Side-chain substitutions in a minibinder against a bacterial response regulator

The target is a DNA-binding response regulator from Mucilaginibacter, possibly just one domain of it: MNKHIVIIEDDQEILDLLTESLSRGGYRVTPLRHIRTFEELIDLAPDAYIIDELLPVINGHIICMILKSKPQTKNTPVLLISGDHRLEHVASLCEADDYLHKPFDAYHELPERLRSLIGSTEIVNDGNA

The starting design is a minibinder of 63 residues: QKLEKKMTVEELKEFQKSRFEKAGGDKKAIQEAFRRMVEELDENDADEPDVFEILSEFSKFIQ

Predicted starting complex, target first:
Amino acid sequence: MNKHIVIIEDDQEILDLLTESLSRGGYRVTPLRHIRTFEELIDLAPDAYIIDELLPVINGHIICMILKSKPQTKNTPVLLISGDHRLEHVASLCEADDYLHKPFDAYHELPERLRSLIGSTEIVNDGNA
Amino acid sequence: QKLEKKMTVEELKEFQKSRFEKAGGDKKAIQEAFRRMVEELDENDADEPDVFEILSEFSKFIQ
Repeated sequence: MNKHIVIIEDDQEILDLLTESLSRGGYRVTPLRHIRTFEELIDLAPDAYIIDELLPVINGHIICMILKSKPQTKNTPVLLISGDHRLEHVASLCEADDYLHKPFDAYHELPERLRSLIGSTEIVNDGNA
Repeated sequence: QKLEKKMTVEELKEFQKSRFEKAGGDKKAIQEAFRRMVEELDENDADEPDVFEILSEFSKFIQ
């Protein structure tokens, strides 16, 4: 279980909760409150991105659209999260792989969704080195 | 269409706004317009602060 997850969430309490939950699930987590460059985000090369839609400078669905436009990340799963009622619409527009409405169960629902998203590449695809 | 001239940040904003408005709310057209915008930002050597500014303005048209 060495899958790498990048989380972008500007609320520190939520970011800490998600980080703790996924770390307990055996994921290696890189928590980000914001991005400084798209290159930095792409270079992390995670197995999946979790992105909050409502961020201070640029909305999460725009970040998702950038990731899906680059060959290095277009096939990397993106899970979009938000409390906004338009989440399904913006997730479809940006071609996010899945979405979760806040509030959600960080300890059961979130790991289940990640397992489903990453499962097409098998759980042990590069974690046993 | 490939532009041969380097555009200012303000010119890029106006050009992309016009492209988005022409897409008329059609999801596929919006997605294609966004893909083209990203390519053109790269072609014009836009630095990261300008890219973030343009994308922040554009995001209000993708609802």

The site considered here centers on a target helix bearing H61, I62, M65, I66 and S69, with V57, I58 and K70 in the adjoining loops. Around it lie the target's T37, F38 and E39, and a stretch containing R86, H89, S92, L93 and E95. Structures and effects on binding are all computed, so they are plausible estimates rather than measurements. Substitutions always refer to the binder, and each variant is built on and compared with the best design so far, called the template.

(1) For the V51K/L55Y/I62L variant, the predicted affinity improves greatly. The starting design has no reliable placement on the target, whereas this one settles into the site. In the binder's third helix, Y55 lies against target F38 and I66, and K51 also touches F38, though its charge sits near that of target K70. In the tail, L62 meets target I62 and M65, and its backbone hydrogen bonds to target H61. Covering these nonpolar surfaces plausibly anchors the binder, but the credit cannot be divided. This variant becomes the template.

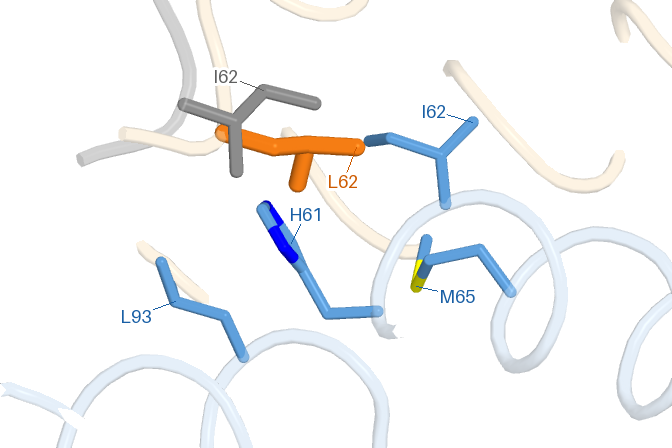
I62L beside target H61, I62, M65 and L93, with the old side chain gray, the new one orange and target residues blue. The close-ups each come from a single predicted structure, whose polar contacts are dashed; a bond that most other predictions lack is treated as absent in the text.

(2) K5E/K27E/Q31R/R35M probably impairs binding. In the second helix, K27 hydrogen bonds to target S92 and rests against L93; glutamate exchanges both contacts for a hydrogen bond to target H89. Binder R31 adds a salt bridge to target E95, and M35 reaches target M65, while position 5 stays out of contact. The gains apparently fail to offset the losses, which include binder K51's contact with target F38. The template is unchanged.

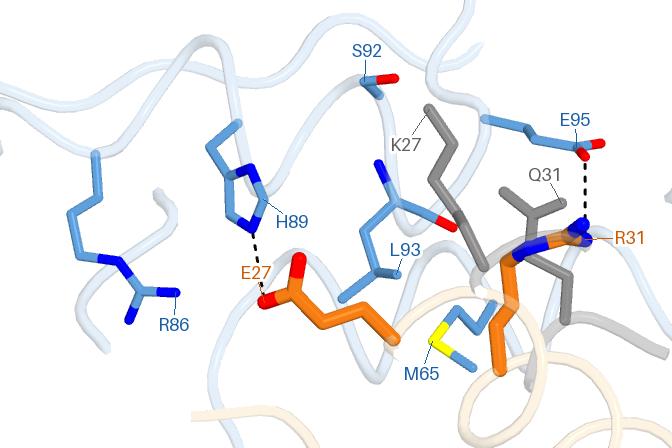
Q31R and K27E near target H89, S92, L93 and E95.

(3) In the mutant E4G/F52M/S56I/F61Y, modelled binding is enhanced. Serine 56, in the third helix, only grazes target V57, whereas isoleucine sets a branched hydrocarbon against it, a plausible source of the gain. Binder M52 retains the phenylalanine's contacts with target I35 and F38 but gives up V57, and K51 leaves target F38. Positions 4 and 61 make no lasting contact. All four substitutions are carried forward.

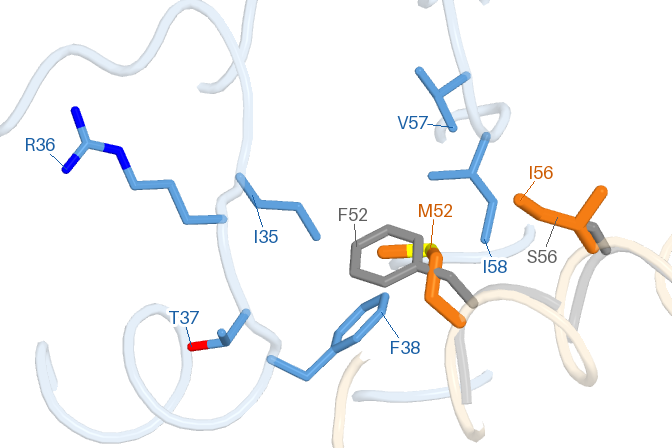
F52M and S56I with target I35, F38, V57 and I58.

(4) Probably, K27E/R35M/E39R leaves the binder holding the target much less tightly. Binder E27 again trades target S92 for H89, although it keeps L93, and both M35 and R39 touch target S69. Elsewhere, hydrogen bonds from binder Q31, E48 and Q63 to target L93, F38 and R86, respectively, disappear. Losses so widely spread suggest that the whole binder sits differently. The variant is discarded.

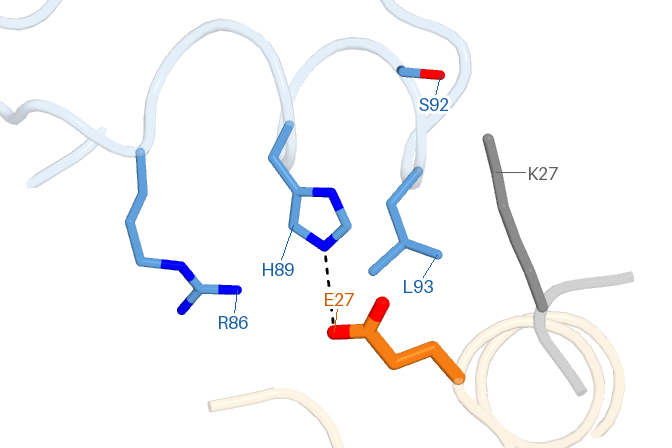
K27E beside target R86, H89, S92 and L93.

(5) G25K/K27E/E57L is likely a far looser binder than the template. Positions 25 and 57 have no persistent target contact before or after. Binder E27 still touches target L93 but loses the S92 hydrogen bond, and the backbone of binder Q63 releases target R86 and H89. A new salt bridge from binder R35 to target E95 does not compensate. The recurrence of K27E suggests that this edge of the site prefers lysine, though that substitution is never tested alone.

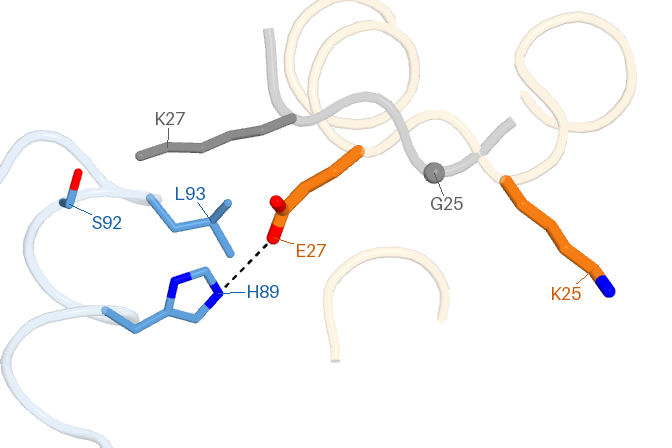
K27E and G25K near target H89, S92 and L93.

(6) For the K27E/F34L/E48L/Y55L variant, the computed affinity declines sharply. The binder can no longer be placed reliably. In the template, F34 of the second helix spans target I62, M65 and I66, Y55 covers target F38 and I66, and E48 hydrogen bonds to the backbone of target F38. Leucine is smaller than either ring and has no polar group to replace the glutamate's, so both center and rim may suffer.

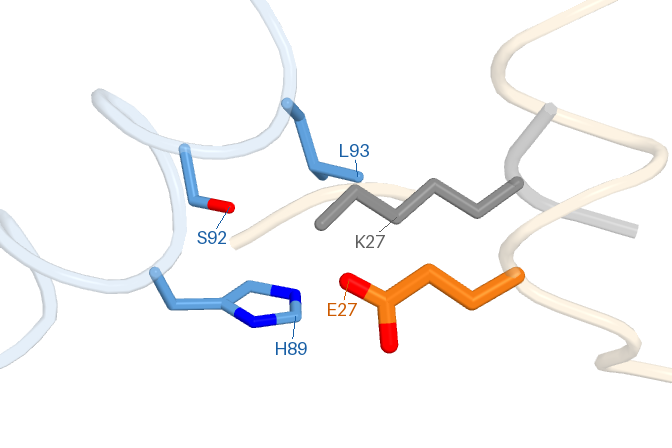
K27E with target H89, S92 and L93.

(7) G25K/K27E/K51S/L62F probably impairs binding severely. Serine removes the like-charge pairing of binder K51 with target K70, which should help in principle. However, binder F62 touches target I62 and M65 without the leucine's backbone hydrogen bond to H61, and binder Q63 loses its bonds to target R86 and H89. The larger ring may displace the tail. Binder E27 also forfeits target S92, while K25 makes no steady contact.

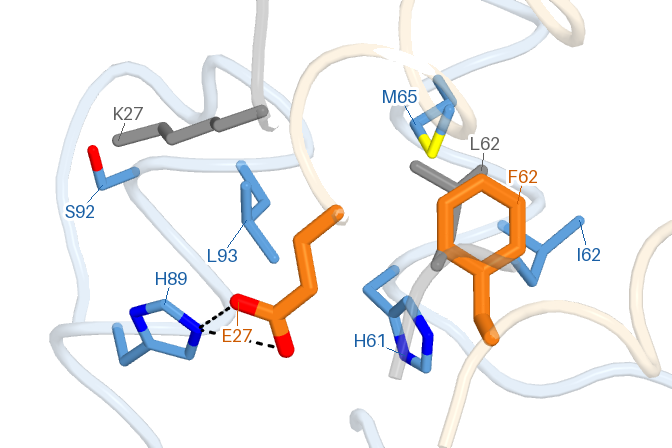
L62F and K27E among target H61, I62, M65, H89, S92 and L93.

(8) In the mutant R35K/K51A/L62F, predicted binding is greatly diminished, even with K27 intact. Binder K35 forms a salt bridge with target E95, A51 removes the like charge near target K70, and F62 spreads onto target L93. Yet the tail again loses backbone hydrogen bonds to target H61 and R86. Its seating may matter more than added contact area, although both L62F variants also remove K51, which could equally be responsible.

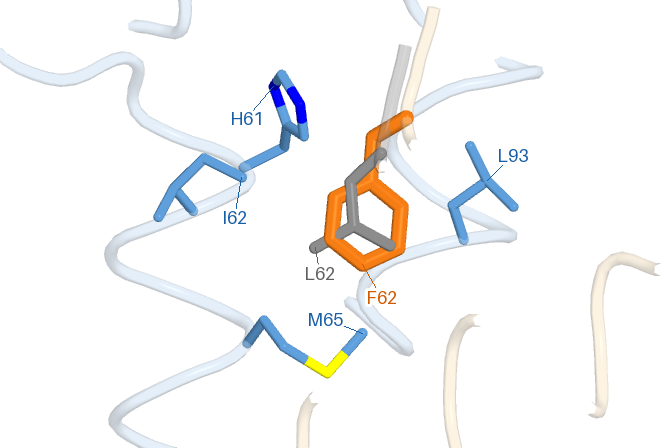
L62F against target H61, I62, M65 and L93.

(9) Probably, Q16F/R19K/A46I leaves the binder holding the target more tightly. Positions 16 and 19 lie in the first helix and position 46 in a loop, and none steadily touches the target before or after. The only new contact is between binder Q31 and target E95, which does little to explain the result; an effect on the binder's own fold is possible. This variant becomes the template.

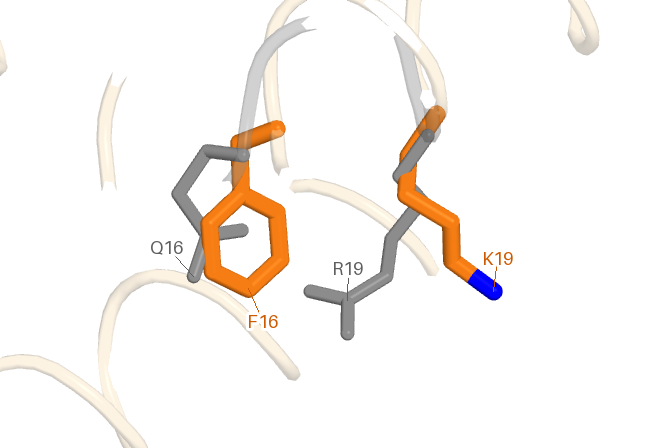
Q16F and R19K, with no target residue near enough to be drawn.

(10) F34L/D42E/L62Q is likely far weaker than the new template, and its position on the target is uncertain. Binder F34 and L62 share target I62 and M65, so shrinking one and making the other polar plausibly undermines that patch from two sides. D42E preserves the charge that pairs with target K70 but lengthens the side chain; its own effect is unknown.

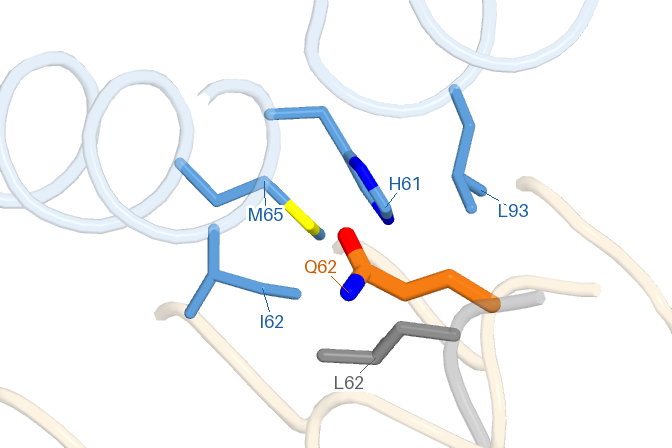
L62Q, superimposed on the template's pose, beside target H61, I62, M65 and L93.

(11) For the D42N/Y55W/Q63I variant, the predicted affinity falls steeply. No dependable binding mode emerges. Asparagine lacks the charge that binder D42 offers target K70, and tryptophan may be too bulky for the tyrosine's place against target F38 and I66. Binder Q63 bonds to target H89 through its backbone, so any effect of isoleucine on that bond would be indirect.

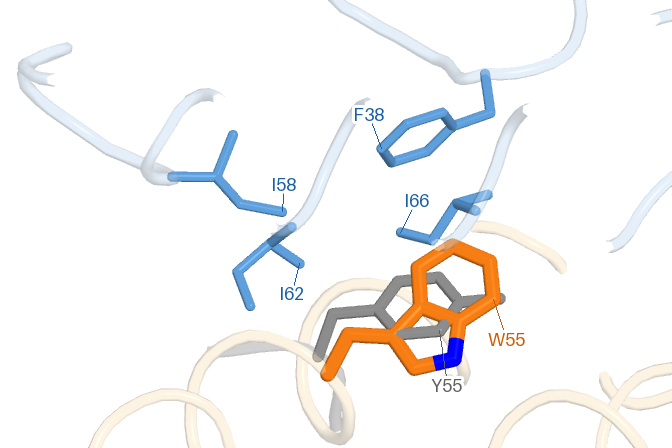
Y55W with target F38, I58, I62 and I66.

(12) F34I/R35Q/Q63R probably weakens binding greatly. The model again finds no convincing placement. Isoleucine keeps position 34 hydrophobic, but its branched shape may not cover target I62, M65 and I66 as a flat ring does. Glutamine shortens the side chain that meets target S69, and arginine puts a positive charge on the tail near target H89.

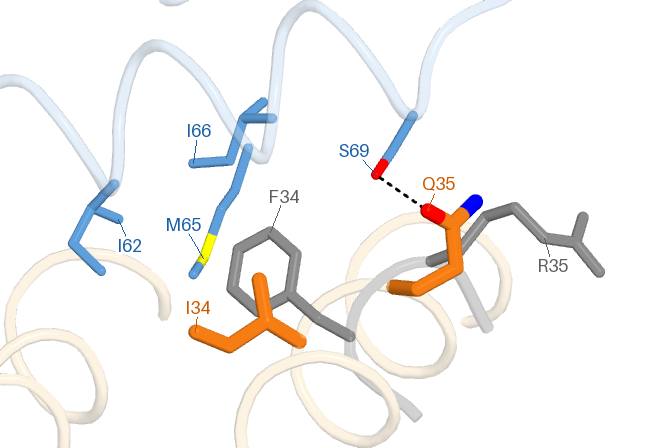
F34I and R35Q facing target I62, M65, I66 and S69.

(13) In the mutant K27Q/F34L/M52G, modelled binding is much diminished, with no settled pose. Glycine removes the methionine side chain that covers target F38 and I58 in the template, and its flexibility may also loosen the third helix. This comes alongside the loss of the ring at position 34 and of the lysine that bonds to target S92.

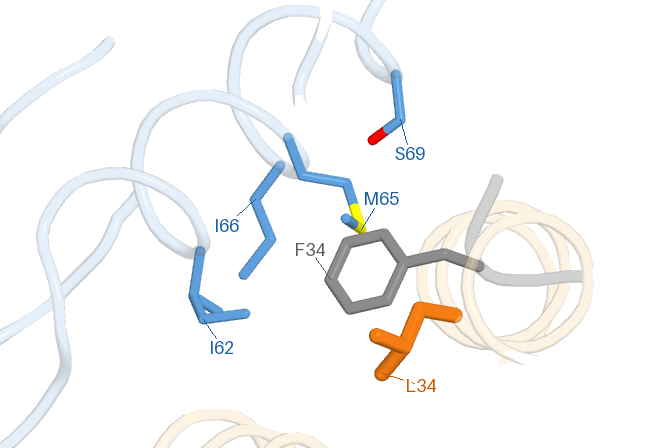
F34L facing target I62, M65, I66 and S69.

(14) Probably, F34L/E48R/Y55E leaves the binder far less tightly bound. Its location becomes uncertain. Arginine might seem to suit nearby target E39 better than binder E48 does, but it cannot accept a backbone hydrogen bond from target F38 as a carboxylate can. Y55E places a charge where a ring covered target F38 and I66, and F34L again shrinks the central side chain.

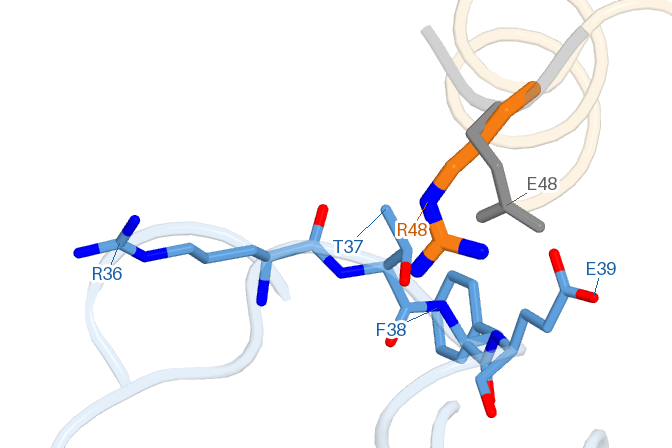
E48R, overlaid on the template's pose, near target R36, T37, F38 and E39.

(15) D42G/E48P/L62D is likely a much looser binder than the template, and it has no well-defined position despite retaining F34 and Y55. The side chains that pair with target K70 and the backbone of target F38 are gone, and aspartate is a poor partner for target I62 and M65. Glycine and proline may also disturb their helices. The two rings alone appear insufficient.

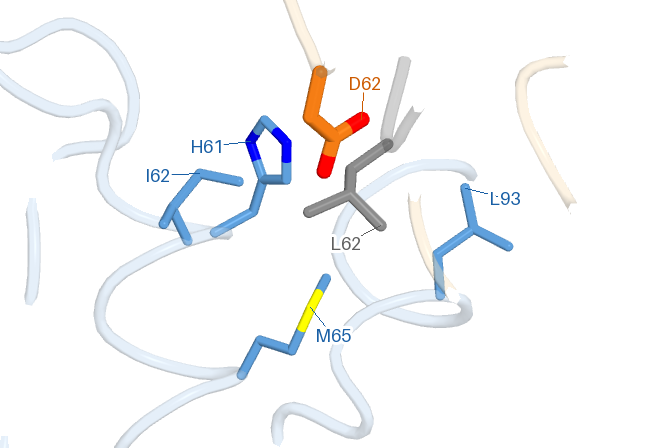
L62D beside target H61, I62, M65 and L93.

(16) For the K27G/F34W/E48D/I56F variant, the computed affinity drops markedly. The binder still occupies the site, but W34 meets target I62 and M65 without I66, and binder V38 also loses target I66. Binder G27 cannot bond to target S92, the shorter D48 loses target T37 and F38, and F56 only brushes target V57. New contacts gather around target L93, suggesting a shifted fit. The template stands.

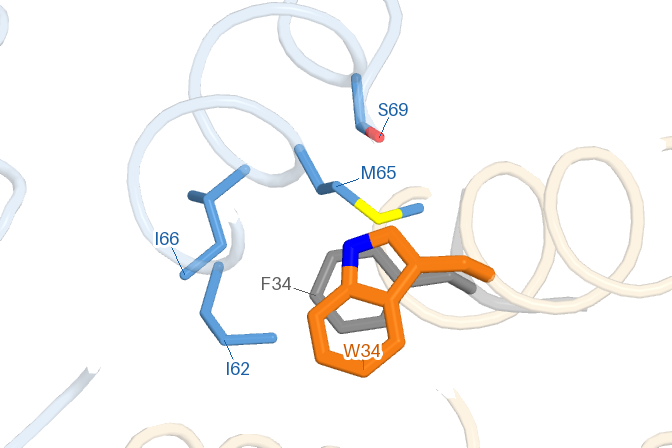
F34W with target I62, M65, I66 and S69.

The best design overall is variant 9, which also carries the substitutions of variants 1 and 3. It is predicted to bind far better than the starting design, with a confidently modelled interface: QKLGKKMTVEELKEFFKSKFEKAGGDKKAIQEAFRRMVEELDENDIDEPDKMEIYIEFSKYLQ

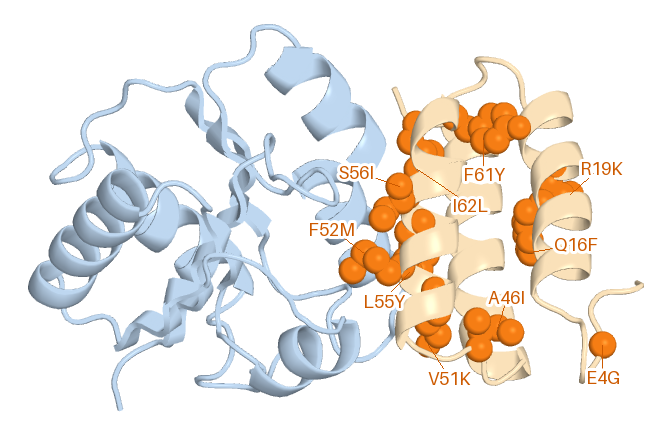
The whole final complex, with the target pale blue, the binder pale orange and side chains that differ from the start shown as orange spheres.

The predictions favor a closely fitted hydrophobic center. Target I62, M65 and I66 are best served by phenylalanine at binder position 34, supported by L62 and V38. Target F38, V57 and I58 are covered by the binder's aromatic Y55, flexible M52 and branched I56. At the rim, the favored arrangement pairs binder K27 and Q31 with target S92 and L93, D42 with target K70, and E48 with the backbone of target F38, while the tail's backbone bonds to target H61 and H89.

The predictions disfavor variants that replace K27 or E48, change the size or shape of F34 or Y55, put a bulky or polar residue at position 62, or remove the aspartate at position 42. Adding a salt bridge to target E95 or relieving a like-charge pair does not rescue such variants. Because every variant combines several substitutions, these preferences are inferences from recurring patterns.